Shaping an antibody against a helix-turn-helix regulator

We begin with an antibody Fv, a heavy and a light variable domain, set against a helix-turn-helix transcriptional regulator from the Bacteroidota/Chlorobiota group. Every structure and outcome here is computed, with nothing measured at the bench.

The target: MNQPLYDADVCVMTRFSALVSGKWKPIILYLIENDINRFSLMLAHMPKVSRKVLTDQLKQLEADGLISREELKTKEPKIVVYSLTDKGVSLRKLLGNIIEWSLSFEGETFRELYNDFLNMMPSSAKSLPCMLEEDGVKV

The starting design: VH: EVQLVESGGGLVQPGGSLRLSCAASGFTFSDYEIHWVRQAPGKGLEWVGAIFPVNGRTNYADSVKGRFTISADTSKNTAYLQMNSLRAEDTAVYYCARLGAYERSADFDYWGQGTLVTVSS VL: DIQMTQSPSSLSASVGDRVTITCRASQVIDDDLAWYQQKPGKAPKLLIYAADTLQSGVPSRFSGSGSGTDFTLTISSLQPEDFATYYCQQDENGLFTFGQGTKVEIK

Backbone model:
């Protein structure tokens, strides 16, 4: 059996890359951490994502064990709430360091956007470098 | 109990303006999208537009873009439809409706009773 | 833009009849399709969402099916309170579209 030096199925680096693949997963994790944890709330804060893409991303994050999904028993219409798992929380902490590393190579505009976002969020929320609006509506 | 109550309908001349209100109760207003749907007499349903009250983001049907503006006041649990440059074809019953909060659902689970707007000389 | 075409535009039926209404999309859509019932002078009422899921409080005689472009609402045994107009509805990229409606009348 002559396999390549690299086998994606057993490589932890490749498995990690799959956990965060796509452009939306890090943002979704930070939104959920900040109690923006229902589908319509996430959609409101992600103006460039479609409902289909957001649904697919949430399903992938759940399948990877990063988030959990709960249908609330209510006297009202169905409500689904997402939460970070322990794995998701630990990944979110790593992403904070990755975001700071990334910002060290970006222009001042991105640093200011990130800082403005942090100042609008509770002090526990250090998460969203990529908040753009189509019409200049605040986030 | 979830309720949506429209008000502000009436008779208006072509080119005029009118503002509709949608008062919401029985749910956390800022957590849900609020949509406007209209129905001309004897005709079917036509989507008009939507707002996310949490941050004021809106979207509109092409037929009303540039003439209609949707806004919300979360302190009053109320959405508004400002209609300008009204035309005869805008004559309709205007409903506000709440979009359901289930995952990728795009279904209106609660509707108001509607308010009639008549545009005529 | 996606157009939704309902068939038939009207039908007459008797209490106890099985009624089938179809909705066809002009392009393949997701299964995120809803059905509404509207009685004269009243607001629409949600019956079915996600193509086949019954809304809470809706009688089990209502069912939905389909995917892609072709969707069906079925009333297995028509009741006196079911005489109404029925609409299908979808969304694509934040734009919502209704079918033109199907009026179900008493024979």
């Amino acid at each position: 059996m002559n396999q390549p030096l690299y086998d994606a199925d057993v490589c932890v680096m490749t498995r990690f890359s799959a956990l965060v693949s796509g452009k939306w997963k890090p943002i979704i994790l930070y939104l959920i951490e900040n109690d923006i944890n229902r589908f319509s709330l996430m959609l409101a804060h992600m103006p460039k994502v479609s409902r289909k893409v957001l649904t697919d991303q949430l399903k992938q994050l759940e399948a990877d064990g990063l988030i959990s999904r709960e249908e609330l028993k209510t006297k009202e219409p169905k409500i689904v709430v997402y939460s970070l798992t322990d794995k998701g929380v630990s990944l979110r902490k790593l992403l904070g360091n990755i975001i700071e590393w990334s910002l060290s190579f970006e222009g001042e505009t991105f640093r200011e956007l990130y800082n403005d976002f942090l100042n609008m969020m509770p002090s526990s929320a250090k998460s969203l470098p990529c908040m753009l609006e189509e019409d200049g509506v605040k986030v | 109990e979830v309720q949506l109550v429209e008000s502000g309908g009436g008779l208006v001349q072509p080119g005029g303006s009118l503002r509709l209100s949608c008062a919401a109760s029985g749910f956390t207003f800022s957590d849900y999208e609020i949509h406007w749907v209209r129905q001309a007499p004897g005709k079917g349903l036509e989507w008009v537009g939507a707002i996310f009250p949490v941050n004021g983001r809106t979207n509109y049907a092409d037929s009303v873009k540039g003439r209609f503006t949707i806004s919300a006041d979360t302190s009053k649990n109320t959405a508004y439809l400002q209609m300008n440059s009204l035309r005869a074809e805008d004559t309709a019953v205007y409903y506000c409706a709440r979009l359901g909060a289930y995952e990728r659902s795009a279904d209106f689970d609660y509707w108001g009773q509607g308010t009639l707007v008549t545009v005529s000389s | 833009d996606i157009q939704m075409t309902q068939s038939p535009s009207s039908l007459s039926a008797s209490v106890g009849d099985r009624v089938t209404i179809t909705c066809r999309a002009s392009q393949v859509i997701d299964d995120d399709l809803a059905w509404y019932q509207q009685k004269p002078g009243k607001a629409p009422k949600l019956l079915i969402y996600a193509a086949d899921t019954l809304q809470s409080g809706v009688p089990s005689r209502f069912s939905g099916s389909g995917s892609g472009t072709d969707f069906t609402l079925t009333i297995s045994s028509l009741q006196p309170e079911d005489f109404a107009t029925y609409y299908c509805q979808q969304d694509e990229n934040g734009l919502f579209t209704f079918g033109q409606g199907t009026k179900v009348e008493i024979k």

Numbering runs sequentially along each chain, without an antibody scheme. The heavy chain makes most of the contacts. In its first loop, Asp31 and Glu33 form salt bridges with target Arg38 and Arg51, and light Asp91 also pairs with Arg51. In the second heavy loop, Phe52 rests on the target helix at Leu43 and Ala44, while Asn55 and Arg57 hydrogen-bond to its backbone. The third places Tyr102, Glu103 and Arg104 across the target's strands and neighbouring helices. Each candidate is built on the working design, the best so far, and compared with it.

Our first candidate is heavy F52Y with light D30S/E92K, and it shows a predicted loss of affinity. No reliable pose emerges. Heavy Phe52 had covered target Leu43 and Ala44, where an added hydroxyl might fit poorly. The light mutations, at positions making little contact, also shift charge toward positive against an already basic site. We cannot separate these effects.

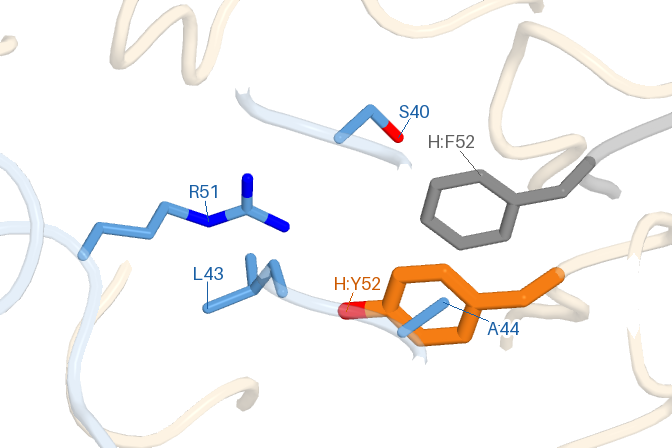
Heavy F52Y near target Leu43, Ala44 and Arg51, with the old side chain gray, the new one orange and target residues blue. In every panel, a dashed line is a polar contact in that particular model; the text goes by what most predictions agree on, which may be fewer bonds.

Heavy E103P with light D91E is predicted to stabilize the complex. Heavy Glu103 had a salt bridge to target Arg69 and a hydrogen bond to Tyr82. Proline gives up both and lies against Phe39, Val80 and Tyr82, a hydrophobic patch that plausibly suits its ring. Light Glu91, one carbon longer than aspartate, keeps the salt bridge to target Arg51 and now packs against it too. Either could be responsible, and both enter the working design.

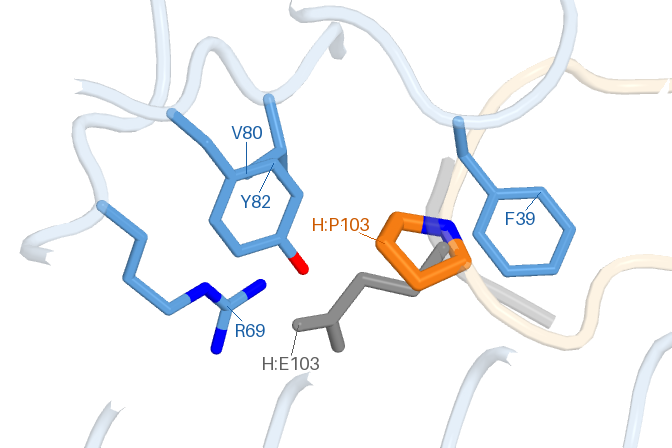
Heavy E103P among target Phe39, Arg69, Val80 and Tyr82.

With heavy F27L/F52H, the binder is expected to hold the target much less firmly. Heavy Phe27 had only grazed target Glu76, whereas Phe52 had a nonpolar seat on the helix that a smaller, polar ring may fill poorly. Without a dependable pose, that remains a guess.

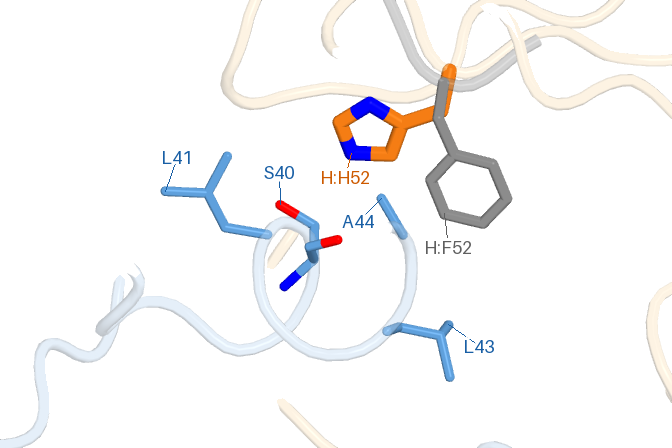
Heavy F52H beside target Ser40, Leu41, Leu43 and Ala44.

Heavy F52L/D109N is classed by the prediction as strongly affinity-reducing. Again the complex cannot be placed with confidence. Leucine keeps heavy position 52 hydrophobic but lacks the flat face that covered target Leu43 and Ala44. Heavy Asp109 had scarcely reached target Pro77, though removing its charge could affect the antibody's own loop.

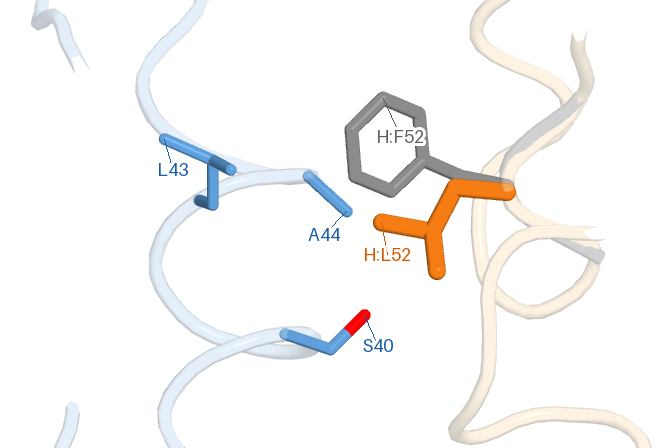
Heavy F52L, laid onto the earlier design's pose, near target Ser40, Leu43 and Ala44.

The binder carrying heavy R57L shows a large predicted loss of affinity. Heavy Arg57 had donated a hydrogen bond to the backbone of target Leu43 and lain against Pro47. Leucine cannot make that bond and only brushes Ala44 and Pro47. Elsewhere, heavy Tyr110 gains contact with target Glu76 and heavy Tyr102 loses Lys78. The end of this helix appears to need a long side chain that can donate to a backbone carbonyl.

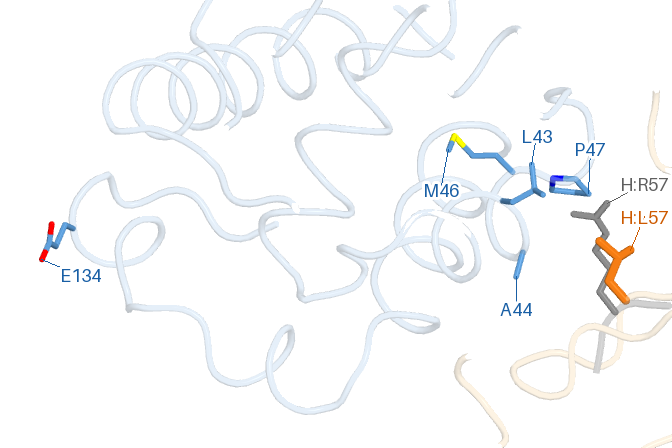
Heavy R57L near target Leu43, Ala44, Met46 and Pro47.

Heavy E33Y is computed to destabilize the complex severely. It replaces an acid paired with target Arg51 by a bulky neutral ring, and no convincing pose remains. Light Glu91 is still available to that arginine, so the likely lesson is that one acid is not enough, although crowding could also contribute.

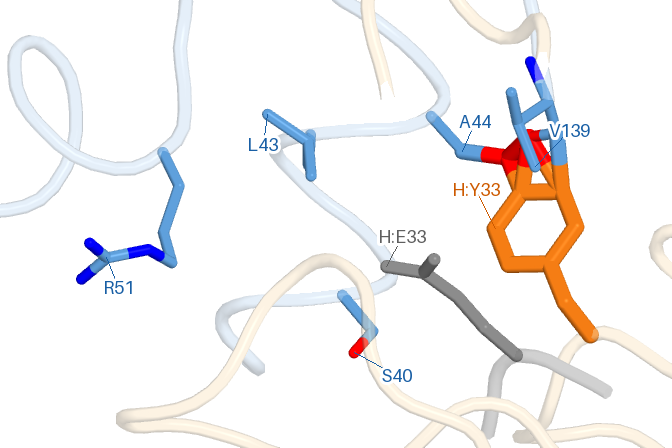
Heavy E33Y near target Ser40, Leu43, Ala44 and Arg51.

With heavy R104G, the binder is predicted to hold the target more firmly. In the working design, heavy Arg104 rests on target Thr55 but brings its positive charge close to Lys59. Glycine makes only glancing contact with Phe39 and Thr55, and heavy Tyr102 loses its packing on target Glu71. Less contact nonetheless does better, probably because the repulsion is gone, and perhaps because the loop bends more freely. We carry Gly104 forward.

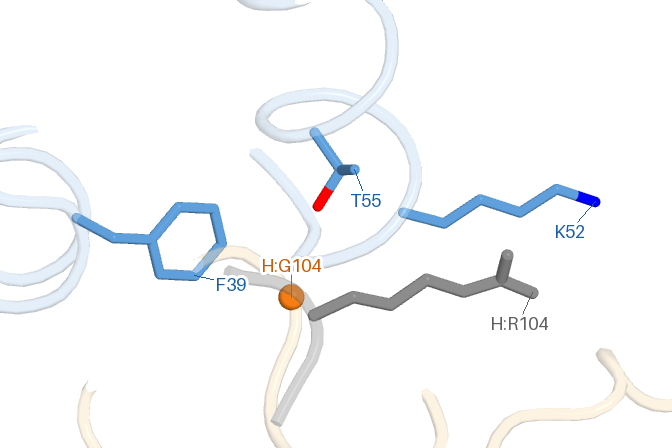
Heavy R104G near target Phe39, Lys52 and Thr55.

Heavy R57F with light E91D comes out as strongly affinity-reducing in the model. There is no trustworthy pose to inspect. Phenylalanine, like leucine before it, cannot supply heavy Arg57's hydrogen bond to the target Leu43 backbone. Shortening light Glu91 may also cost its packing on target Arg51, but this pair does not tell us how much that matters.

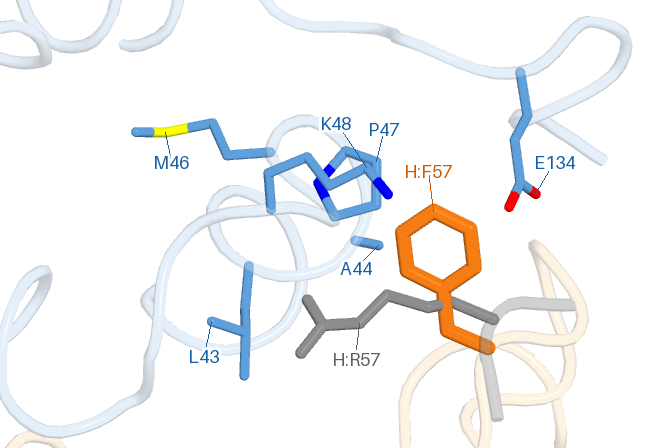
Heavy R57F near target Leu43, Ala44, Pro47 and Lys48.

Heavy F52H, this time alone, shows a predicted loss of affinity. Histidine keeps contact with target Ala44 and finds a hydrogen bond to the Ser40 backbone, but no longer packs on Leu43. A new polar bond apparently fails to repay the lost hydrophobic cover. That fits the tyrosine and leucine candidates too, if this spot prefers a broad, wholly nonpolar ring.

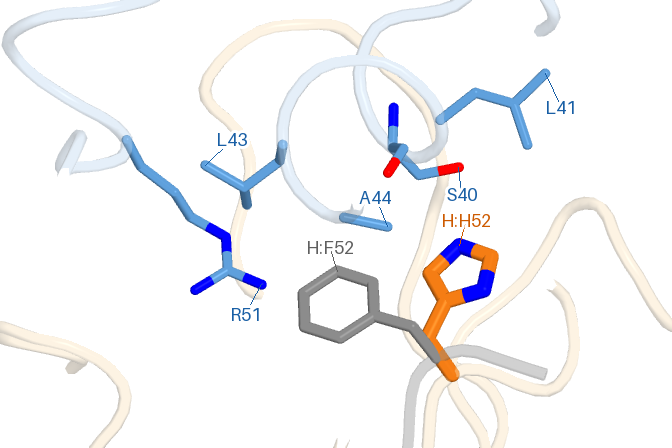
Heavy F52H near target Ser40, Leu43, Ala44 and Arg51.

Heavy Y110F is predicted to leave the complex about as stable as before. The tyrosine had just skimmed target Glu76, and the phenylalanine skims Pro77. Heavy Tyr32 picks up target Ile79 while heavy Val54 lets go of His45. The hydroxyl seems to matter little at this margin, and the working design stays as it is.

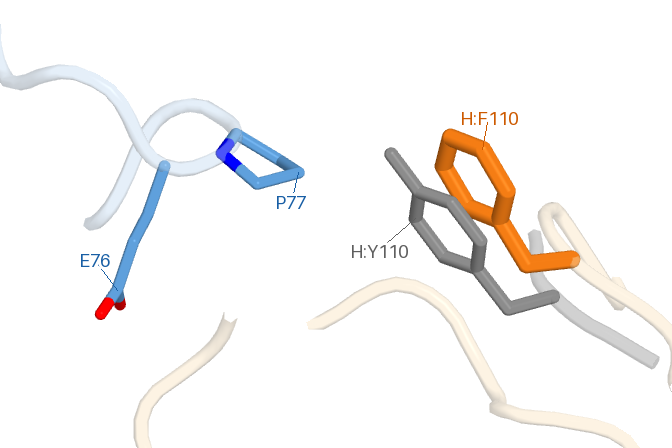
Heavy Y110F beside target Glu76 and Pro77.

With heavy Y32V/Y102L/Y110W, the binder is expected to grip the target more firmly. Heavy Tyr102 had hydrogen-bonded to target Arg69 and Glu71 and packed on Val80, and leucine instead settles against Lys78 and Ile79. Heavy Val32 packs on target Pro77, which the tyrosine hardly reached, while Trp110 makes no lasting contact.

The neighbours move too. Heavy Val2 meets target Glu76, heavy Thr28 forms a backbone-to-backbone hydrogen bond with it, and heavy Asp31 reaches Pro77, while heavy Val54 loses His45. Smaller side chains may let this target loop come closer, though no single mutation can take the credit. All three join the working design.

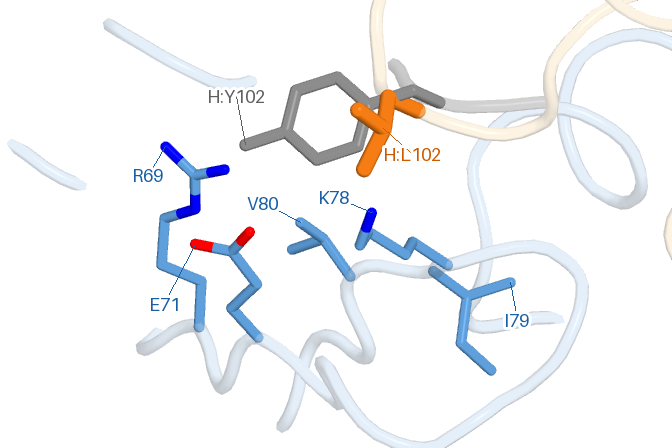
Heavy Y102L among target Arg69, Glu71, Lys78, Ile79 and Val80.

Heavy P103V/A106Q is predicted to be strongly affinity-reducing. Valine touches the same target residues as proline, Phe39, Val80 and Tyr82, and glutamine, like alanine, is only marginally in contact with Arg51. Those contacts do not explain the drop. Elsewhere, light Phe96 gains packing on target Arg51, but heavy Ser105 loses its backbone hydrogen bond to that residue, heavy Asp31 leaves Pro77 and light Asp30 leaves Lys52. Losing proline's rigidity or adding glutamine's bulk may reshape the loop.

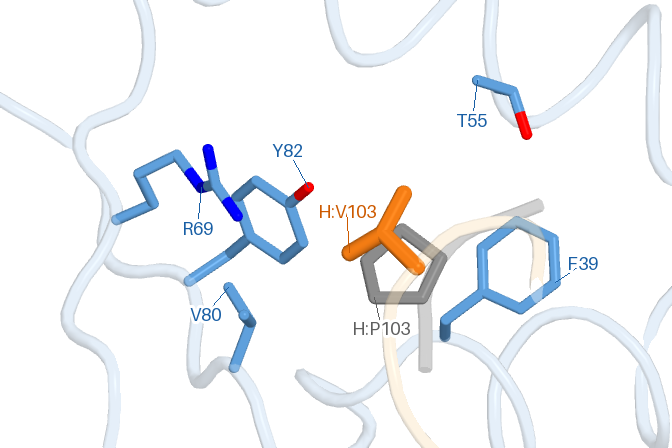
Heavy P103V against target Phe39, Val80 and Tyr82.

The binder carrying heavy L99Y and light F96Q shows a steep predicted loss of affinity. Both original residues sat at the fringe of target Arg51. The tyrosine now packs on it and the glutamine has no stable contact, while heavy Arg57 loses its packing on target Ala44 and heavy Pro103 loses Tyr82. The mutated positions lie near where heavy and light chains usually meet, so they may support the binding loops from beneath.

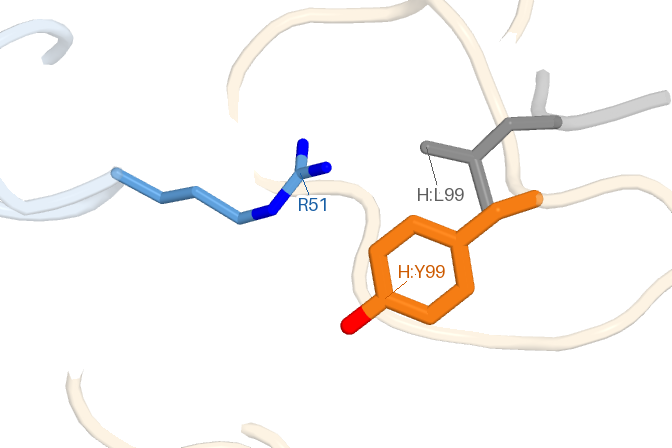
Heavy L99Y beside target Arg51.

Light D30N is computed to leave the stability of the complex essentially unchanged. Asparagine packs on target Lys52 just as aspartate did. There was no salt bridge to lose, which may be why the charge makes little difference. The working design keeps Asp30.

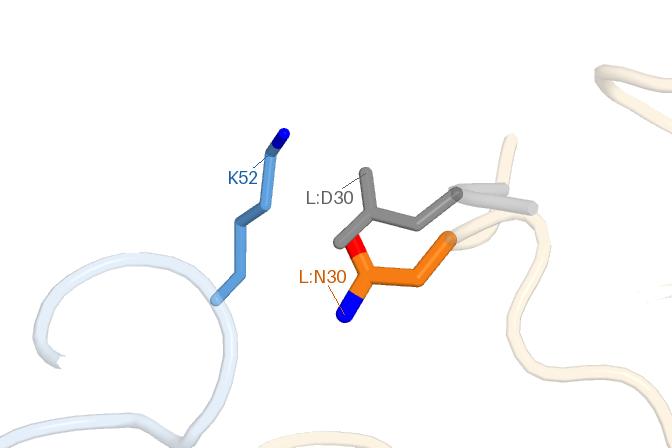
Light D30N beside target Lys52.

With heavy F27H/E33I/L102Y, the binder is predicted to hold the target far less firmly, and the pose shifts. Heavy His27 keeps target Glu76 and adds Pro77, but heavy Ile33 forfeits the Arg51 salt bridge and only grazes Leu43. Heavy Tyr102 keeps target Lys78 and loses Ile79. Heavy Asp31 moves from target Pro77 to Ser40 and Ile79, heavy Ala101 leaves Pro77, and the bond to the Ala44 backbone passes from heavy Asn55 to Arg57. Given E33Y, the missing acid is a likely cause, though it is not isolated here.

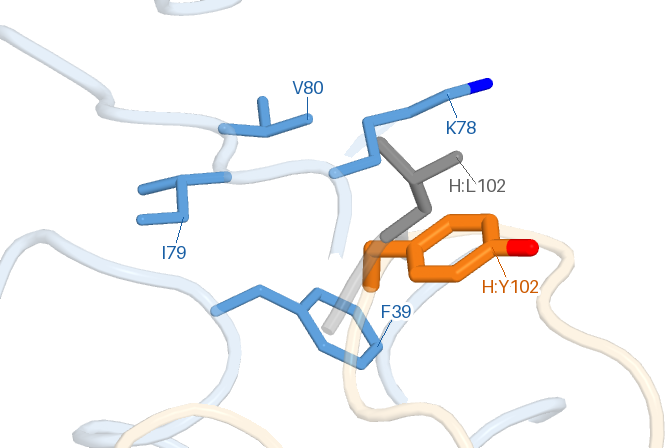
Heavy L102Y near target Phe39, Lys78, Ile79 and Val80.

The best design overall therefore carries heavy Y32V/Y102L/E103P/R104G/Y110W and light D91E. It is predicted to bind far better than the start, with moderate confidence in the modelled interface.

Its sequence: VH: EVQLVESGGGLVQPGGSLRLSCAASGFTFSDVEIHWVRQAPGKGLEWVGAIFPVNGRTNYADSVKGRFTISADTSKNTAYLQMNSLRAEDTAVYYCARLGALPGSADFDWWGQGTLVTVSS VL: DIQMTQSPSSLSASVGDRVTITCRASQVIDDDLAWYQQKPGKAPKLLIYAADTLQSGVPSRFSGSGSGTDFTLTISSLQPEDFATYYCQQEENGLFTFGQGTKVEIK

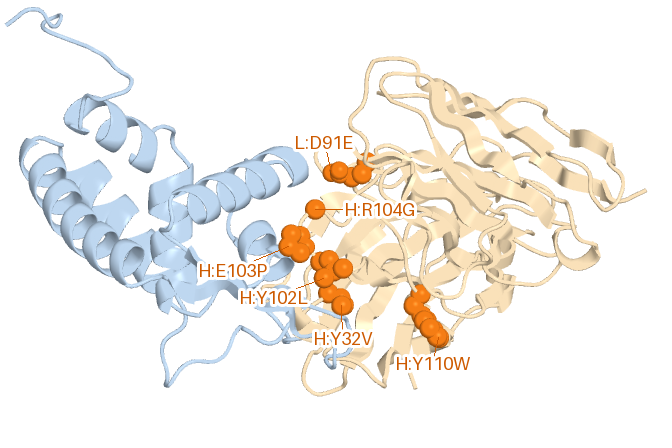
The final complex, with the target pale blue, the binder pale orange and side chains that differ from the start as orange spheres.

So what does this target want? The predictions favor acids facing its arginines: heavy Glu33 and light Glu91 at Arg51, and heavy Asp31, never varied here, at Arg38. Along the target's Leu43 and Ala44, they favor phenylalanine at heavy 52 and a long hydrogen-bond donor, arginine, at heavy 57. On the evidence of combined mutations, they favor compact nonpolar residues over the target's loop and strand: heavy Val32 on Pro77, Leu102 on Lys78 and Ile79, and Pro103 on Phe39, Val80 and Tyr82. Heavy 104 does better as glycine, while heavy 110 and light 30 tolerate conservative changes.

The predictions argue against positive charge near target Lys59, against replacing heavy Glu33 or Arg57 with hydrophobic residues, and against giving up heavy Phe52's nonpolar cover for a hydrogen bond. They also suggest caution around heavy 99, 103 and 106 and light 96, where keeping or adding a local contact can come with losses across the rest of the interface.